# Edits to a minibinder against a Bacillus structural protein

The target is a structural protein from Bacillus, possibly a single domain of it.

Target sequence: MVVAIQNHNDYICGPNLIPQRKVEGKWVTIKTNSPNPLNPAEKKYDEFSIKESLGNKKGTYRFKVEVESYDKHGNHVETVGTFYTSEFYIK

Starting binder sequence: QISSLPLKKEGEDSYFIVFHKFKGIEISVLEGVNDDEIIEEFLSKLSPDEAEFVREAYEVLKKLQQ

The predicted pose of the binder on its target:
Amino acid sequence: MVVAIQNHNDYICGPNLIPQRKVEGKWVTIKTNSPNPLNPAEKKYDEFSIKESLGNKKGTYRFKVEVESYDKHGNHVETVGTFYTSEFYIK
Amino acid sequence: QISSLPLKKEGEDSYFIVFHKFKGIEISVLEGVNDDEIIEEFLSKLSPDEAEFVREAYEVLKKLQQ
Repeated sequence: MVVAIQNHNDYICGPNLIPQRKVEGKWVTIKTNSPNPLNPAEKKYDEFSIKESLGNKKGTYRFKVEVESYDKHGNHVETVGTFYTSEFYIK
Repeated sequence: QISSLPLKKEGEDSYFIVFHKFKGIEISVLEGVNDDEIIEEFLSKLSPDEAEFVREAYEVLKKLQQ
């Protein structure tokens, strides 16, 4: 799995992608992830091993995405917004 | 500002492509896609700059799946 991110803002900004699995009709966070702060105009491409990262389980998944902002020193300032990706299925 | 292709049913092609634009951040997630026609169909629904970003991600995915 490839996750590509790009920051079009003029400040340091990036997503924290939080994988979730649907368990008994509820969304359960699979693991804690770190944010991906990006400089203005910066792009990043990450390989994501589904087996190692998501626990090698069949199911319905999504990413909860928290968009984080940072000051010029790289310190976290705030979560500027949250959204959820489309659901996807892992067999 | 979310564009995605529908995920296939369980037991069929296990691929997905998503593109999201939110708060100045672009995100794309690609898995299991190795058919150029599928990718080009998805890209045709995006702006030229968005399509370039997703195409670059697809090139990374292809290298990892070699």

All structures and binding effects described here are computed predictions, not experimental measurements.

## p.Glu10Asp + p.Glu26Trp + p.Ser28Val

Binder loop residue Glu10 hydrogen-bonds to target Tyr89. In binder strand 3, Glu26 hydrogen-bonds to target His8, and Ser28 pairs with the target backbone at Ala4. The modeled complex suggests essentially unchanged binding, so the starting design remains the baseline. Trp26 and Val28 pack against His8 and Ala4, perhaps offsetting the lost hydrogen bonds to His8 and Tyr89.

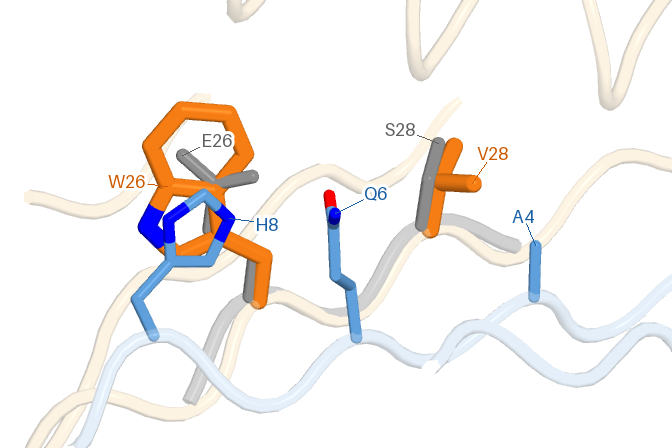
p.Glu26Trp + p.Ser28Val, with old side chains gray, new ones orange, and target Ala4, Gln6 and His8 blue. The close-ups each come from a single predicted structure, whose polar contacts are dashed; only those that persist from model to model count as bonds in the text.

## p.Ser28Ala + p.Leu64Ala

Binder Ser28 pairs with target Ala4, while Leu64 in helix 2 rests against target Glu47. These edits leave a stronger predicted binder, which becomes the baseline. Both alanines retain the old contacts, leaving the gain unexplained.

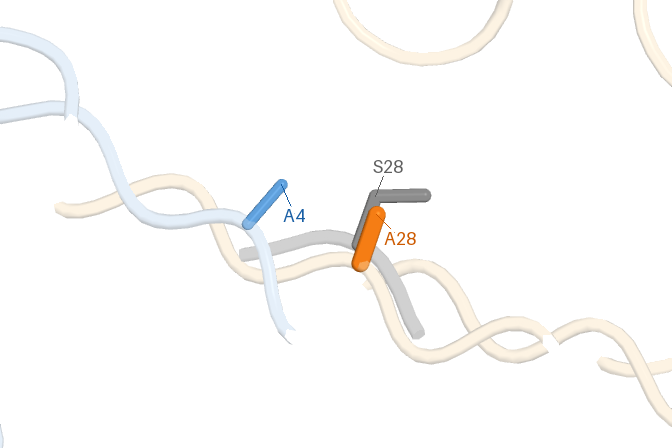
p.Ser28Ala beside target Ala4.

## p.Pro6Ser + p.Lys8Asn + p.Val29Thr

Binder Pro6 and Lys8 in strand 1 lack persistent contacts; Val29 in strand 3 touches target Met1, Val3 and Phe63. Predicted affinity is neither gained nor lost, and the baseline stands. Asn8 reaches target Phe88 and the Glu87 backbone, possibly compensating for Thr29 losing Met1.

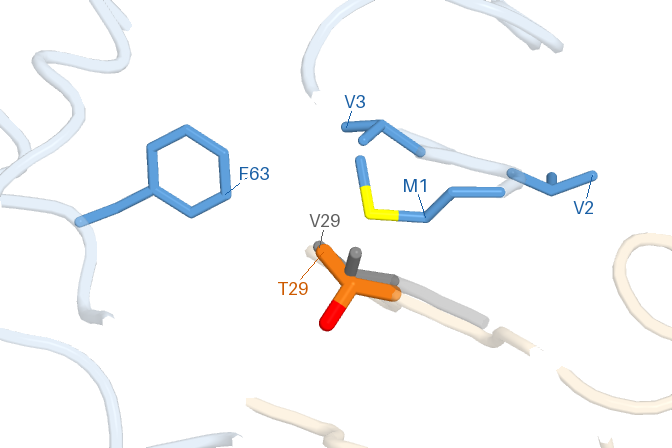
p.Val29Thr near target Met1, Val3 and Phe63.

## p.Val18Gln

Binder Val18 in strand 2 lies against target Thr85. This edit is predicted to make little difference to binding and is not retained. Gln18 instead touches target Ser86 and hydrogen-bonds to its backbone, but binder His20 loses its own bond there, suggesting an even exchange.

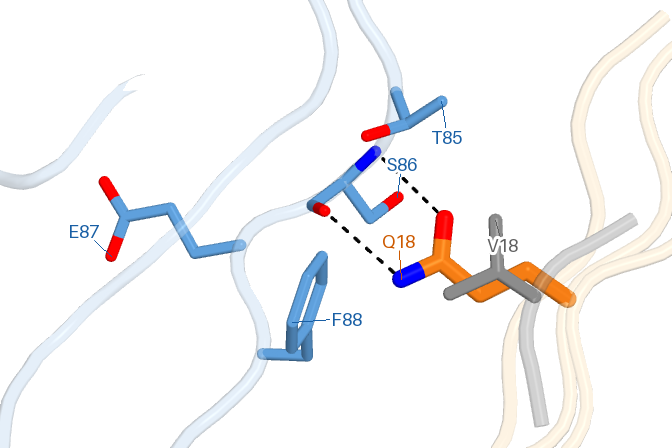
p.Val18Gln near target Thr85 and Ser86.

## p.His20Gln + p.Glu26Met + p.Ile27Met

Binder His20 in strand 2 contacts target Phe83, Thr85 and Ser86. Binder Glu26 hydrogen-bonds to target His8, and neighboring Ile27 touches target Ile5, Pro15, Val65 and Phe83. Taken together, the edits appear binding-neutral in the model, and the baseline holds. Gln20 adds a bond to the target Tyr84 backbone, Met26 loses the His8 bond, and Met27 shifts toward target Leu17 and Phe63. The contacts seem redistributed without net benefit.

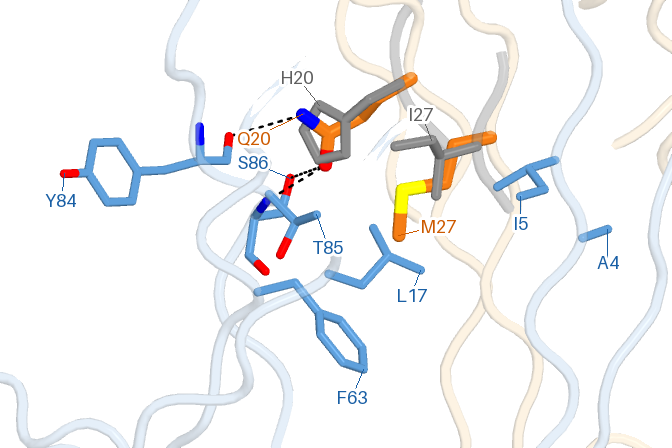
p.His20Gln + p.Ile27Met among target Leu17, Phe63, Tyr84 and Ser86.

## p.Gln1Asp + p.Ile27Val

The binder's terminal Gln1 has no lasting contact, whereas Ile27 occupies a hydrophobic target patch. The pair makes for a comparable predicted binder and is set aside. Asp1 stays free, and Val27 loses target Val65 but keeps Ile5, Pro15 and Phe83, which apparently suffice.

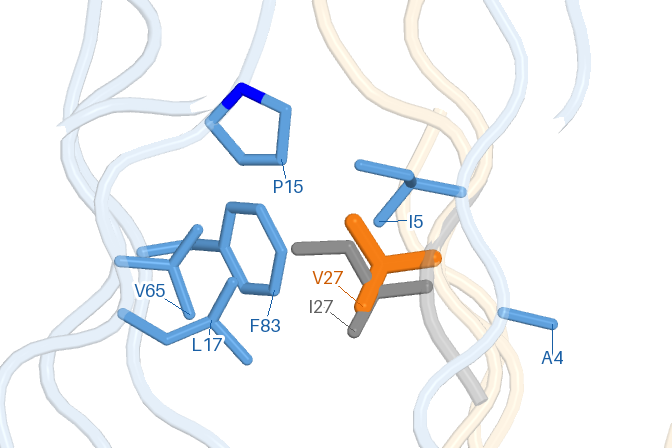
p.Ile27Val among target Ile5, Pro15, Val65 and Phe83.

## p.Ser14Leu + p.Val18Ala + p.Leu61Lys

Binder Ser14 (loop), Val18 (strand 2) and Leu61 (helix 2) touch target Lys91, Thr85 and Val2, respectively. The modeled complex suggests looser binding, so the baseline stays. Leu14 moves to target Tyr89, Ala18 disengages, and Lys61 places a charged side chain by hydrophobic Val2. Lost packing or the new charge could be responsible.

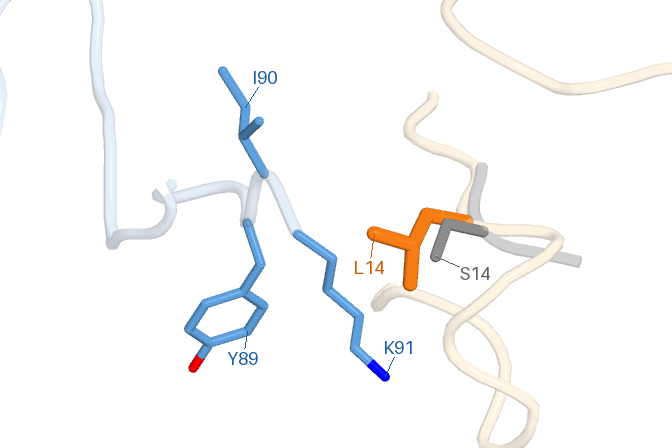
p.Ser14Leu near target Tyr89 and Lys91.

## p.Pro6Ser + p.Glu26Asp

Binder Pro6 makes no stable contact, while Glu26 hydrogen-bonds to target His8 and the Gln6 backbone. The edits leave an equally good predicted binder, without replacing the baseline. Ser6 only grazes target Ser86, and the shorter Asp26 preserves the glutamate's contacts, probably explaining the tolerance.

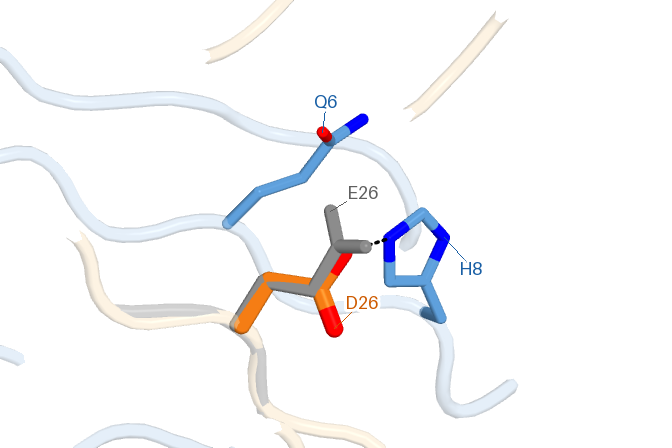
p.Glu26Asp beside target Gln6 and His8.

## p.Gln1Tyr + p.Lys23Glu + p.Gly24Arg

Binder Gln1 is unengaged. Binder loop residues Lys23 and Gly24 bond through their backbones to target Asn9 and His8, respectively. Predicted affinity is lost, and the mutant is discarded. Tyr1 stays free and both bonds persist; Arg24 now leans on His8 and Asn9, while binder Ile27 loses target Ile5. Replacing the flexible glycine may strain the loop, although no mutant isolates this edit.

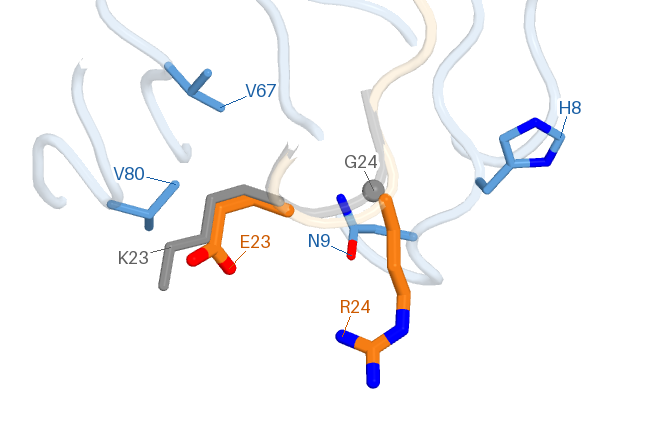
p.Lys23Glu + p.Gly24Arg near target His8, Asn9 and Val80.

## p.Val18Gln + p.Glu26Asp + p.Phe53Leu

Binder Val18 touches target Thr85, binder Glu26 bonds to target His8, and Phe53 in helix 2 covers target Ala4, Ile5 and Gln6. This combination is predicted to help binding and becomes the baseline. Gln18 bonds to the target Ser86 backbone, Asp26 keeps His8, and Leu53 additionally reaches target Lys43 and Tyr45. Because the first two edits appeared in neutral mutants, a better leucine fit is plausible, but a joint effect cannot be excluded.

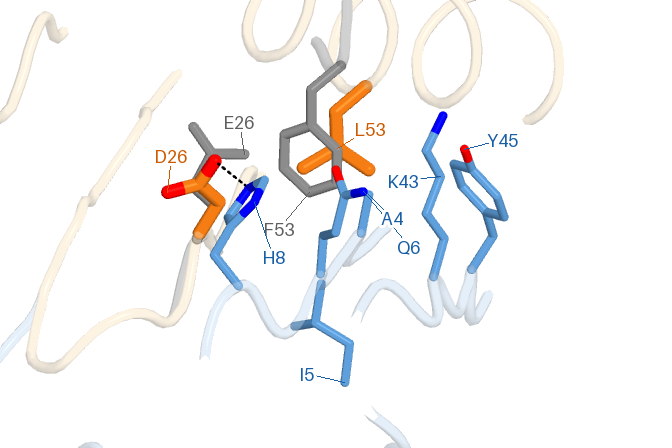
p.Glu26Asp + p.Phe53Leu with target Ala4, Gln6, His8, Lys43 and Tyr45.

## p.Glu56Gln + p.Ala57Val + p.Leu61Ile

In binder helix 2, Glu56 forms a salt bridge with target Lys43, Ala57 skims target Val2, Ala4 and Tyr45, and Leu61 touches Val2. Together, the edits appear to disfavor modeled binding strongly and are rejected. Gln56 loses the salt bridge, Ile61 keeps Val2, and Val57 presses against the target, while binder Leu53 and Val60 lose packing. Both charge removal and crowding may contribute.

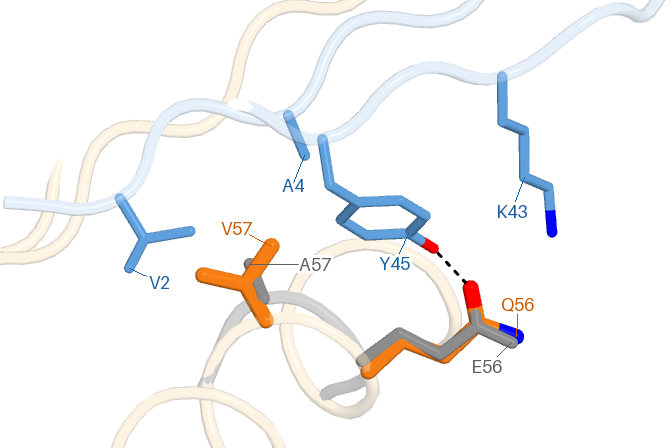
p.Glu56Gln + p.Ala57Val facing target Val2, Ala4, Lys43 and Tyr45.

## p.Gln18Lys + p.Phe22Asn + p.Ala57Glu

In binder strand 2, Gln18 bonds to the target Ser86 backbone, and Phe22 covers target Val67 and Gly81 through Phe83. Binder Ala57 makes only glancing contact. The edits make for a worse predicted binder, and the baseline remains. Lys18 and Glu57 find hydrogen bonds, but Asn22 keeps only Phe83. Lost aromatic packing and added bulk at position 57 are both plausible causes.

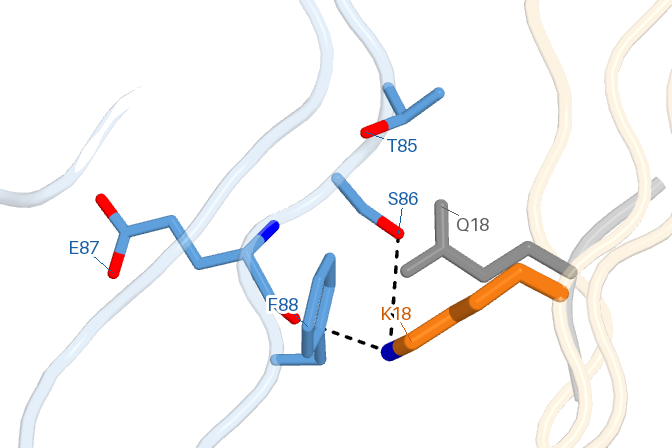
p.Gln18Lys near target Ser86 and Glu87.

## p.Pro6Ser

Binder Pro6 in strand 1 now brushes target Ser86. The modeled complex suggests that the edit tightens binding, and it is carried forward. Ser6 hydrogen-bonds to Ser86, which likely explains the gain. That bond is absent from the earlier, neutral mutants containing Ser6, so the benefit seems to depend on the surrounding sequence.

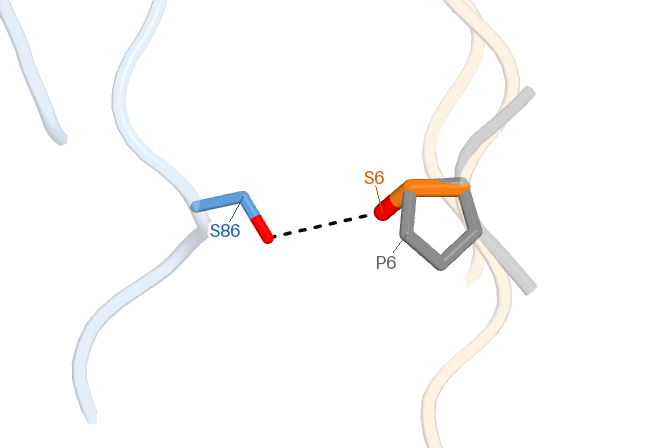
p.Pro6Ser beside target Ser86.

## p.Ala57Ile

Binder Ala57 sits lightly over target Val2, Ala4 and Tyr45. The edit leaves a weaker predicted binder and is dropped. Ile57 packs against these residues, but binder Leu53 loses target Ile5 and Gln6, and binder Glu52 loses its salt bridge to target Lys43. The larger side chain probably disturbs how the helix sits.

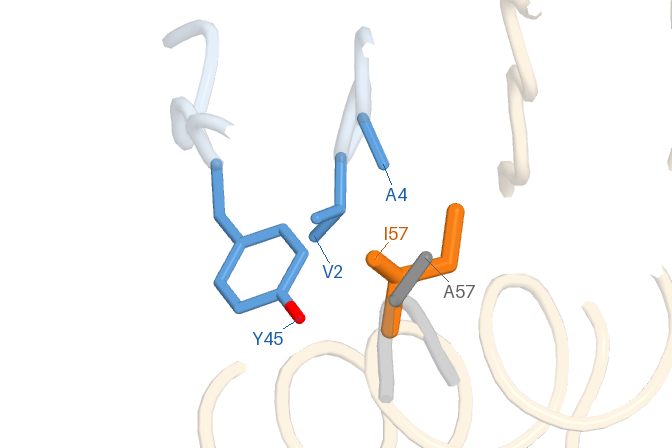
p.Ala57Ile facing target Val2, Ala4 and Tyr45.

## p.Gln18Arg + p.Ala28Leu + p.Ala64Leu

Binder Gln18, Ala28 and Ala64 contact target Ser86, Ala4 and Glu47, respectively. Much predicted affinity is lost, and the baseline is kept. Arg18 bonds to the target backbone at Glu87 instead of Ser86, Leu28 packs against Ala4, and Leu64 retains Glu47, while binder Leu53 loses target Ile5. Crowding would fit the earlier gain with alanines at 28 and 64, but the individual effects are unresolved.

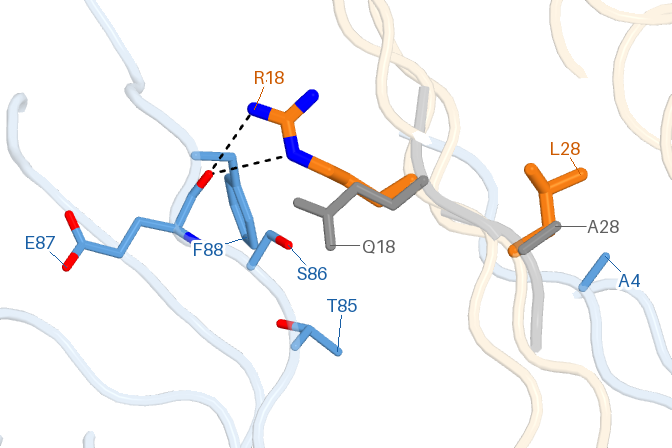
p.Gln18Arg + p.Ala28Leu with target Ala4, Ser86 and Glu87.

## p.Glu12Ala

Binder loop residue Glu12 scarcely reaches target Lys91. The edit is not expected to change binding appreciably, and the baseline stands. Ala12 has no persistent contact, suggesting that this peripheral charge contributes little.

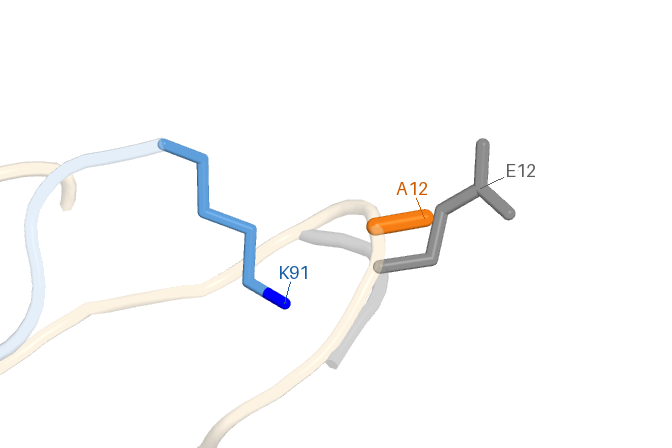
p.Glu12Ala near target Lys91.

## p.Lys23Gly + p.Ala28Val + p.Leu30Ile

Binder Lys23 rests on target Val80 and Gly81, while Ala28 and Leu30 in strand 3 pair with target Ala4 and Val2. Taken as a set, the edits appear neutral for predicted binding and are not adopted. Backbone bonds survive, and new packing by Val28 and Ile30 against their partners may balance that lost at Gly23.

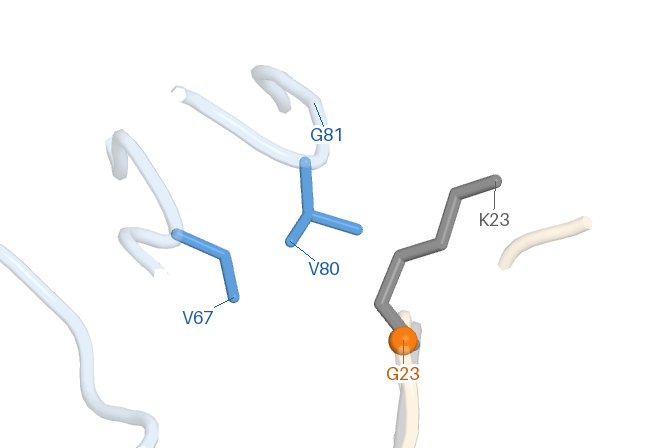
p.Lys23Gly near target Val67, Val80 and Gly81.

## p.Ile25Tyr + p.Ala57Tyr

Binder Ile25 in strand 3 nestles among target Asn7, Cys13, Pro15 and Val67; binder Ala57 skims target Val2, Ala4 and Tyr45. The pair makes for a far worse predicted binder and is rejected. Both tyrosines add contacts, including Tyr25 hydrogen bonds to the target backbone at Cys13 and Gly14, yet binder Ile27 loses target Pro15 and Val65. One or both rings may be too large to fit.

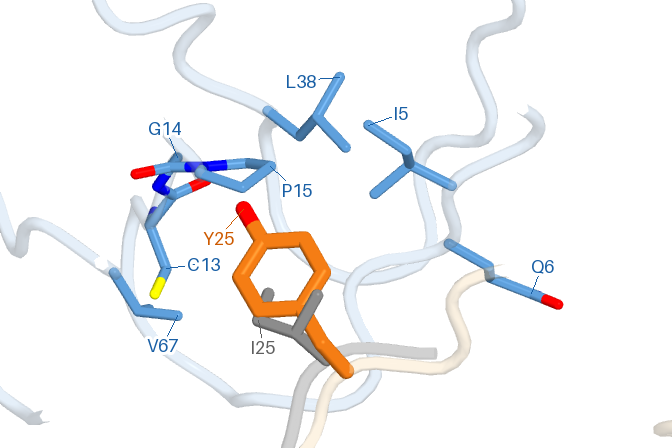
p.Ile25Tyr among target Cys13, Gly14, Pro15 and Val67.

## p.Pro6Ser + p.Val18Gln + p.Glu26Asp + p.Ser28Ala + p.Phe53Leu + p.Leu64Ala

These retained edits define the best design overall, which has a confidently modeled interface and is predicted to bind far better than the start.

Final binder sequence: QISSLSLKKEGEDSYFIQFHKFKGIDIAVLEGVNDDEIIEEFLSKLSPDEAELVREAYEVLKKAQQ

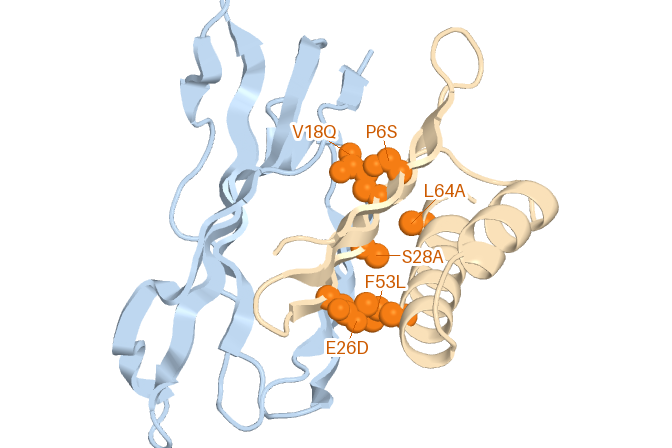
The final complex, with the target pale blue, the binder pale orange and side chains that differ from the start as orange spheres.

The predictions favor a binder whose strand 3 pairs with the target backbone at Val2, Ala4 and Gln6, supported by hydrophobic packing from binder Phe16, Phe22, Ile25 and Ile27. Binder position 27 tolerates valine or methionine, and position 26 accepts varied side chains. Near target Ser86, they favor a hydrogen-bonding serine at binder position 6, with glutamine accommodated at 18.

In binder helix 2, the favored arrangement has leucine at 53, an acidic residue within reach of target Lys43, and hydrophobic residues at 60 and 61 against target Val2. Alanines at binder positions 28 and 64 are favored as a pair, though valine is tolerated at 28.

The clearest change to avoid is enlarging binder Ala57, since every mutant that does so has weaker predicted binding despite new contacts there. On the less direct evidence of combined edits, the predictions also disfavor binder Asn22, Arg24, Tyr25, Leu28, Gln56 and Lys61.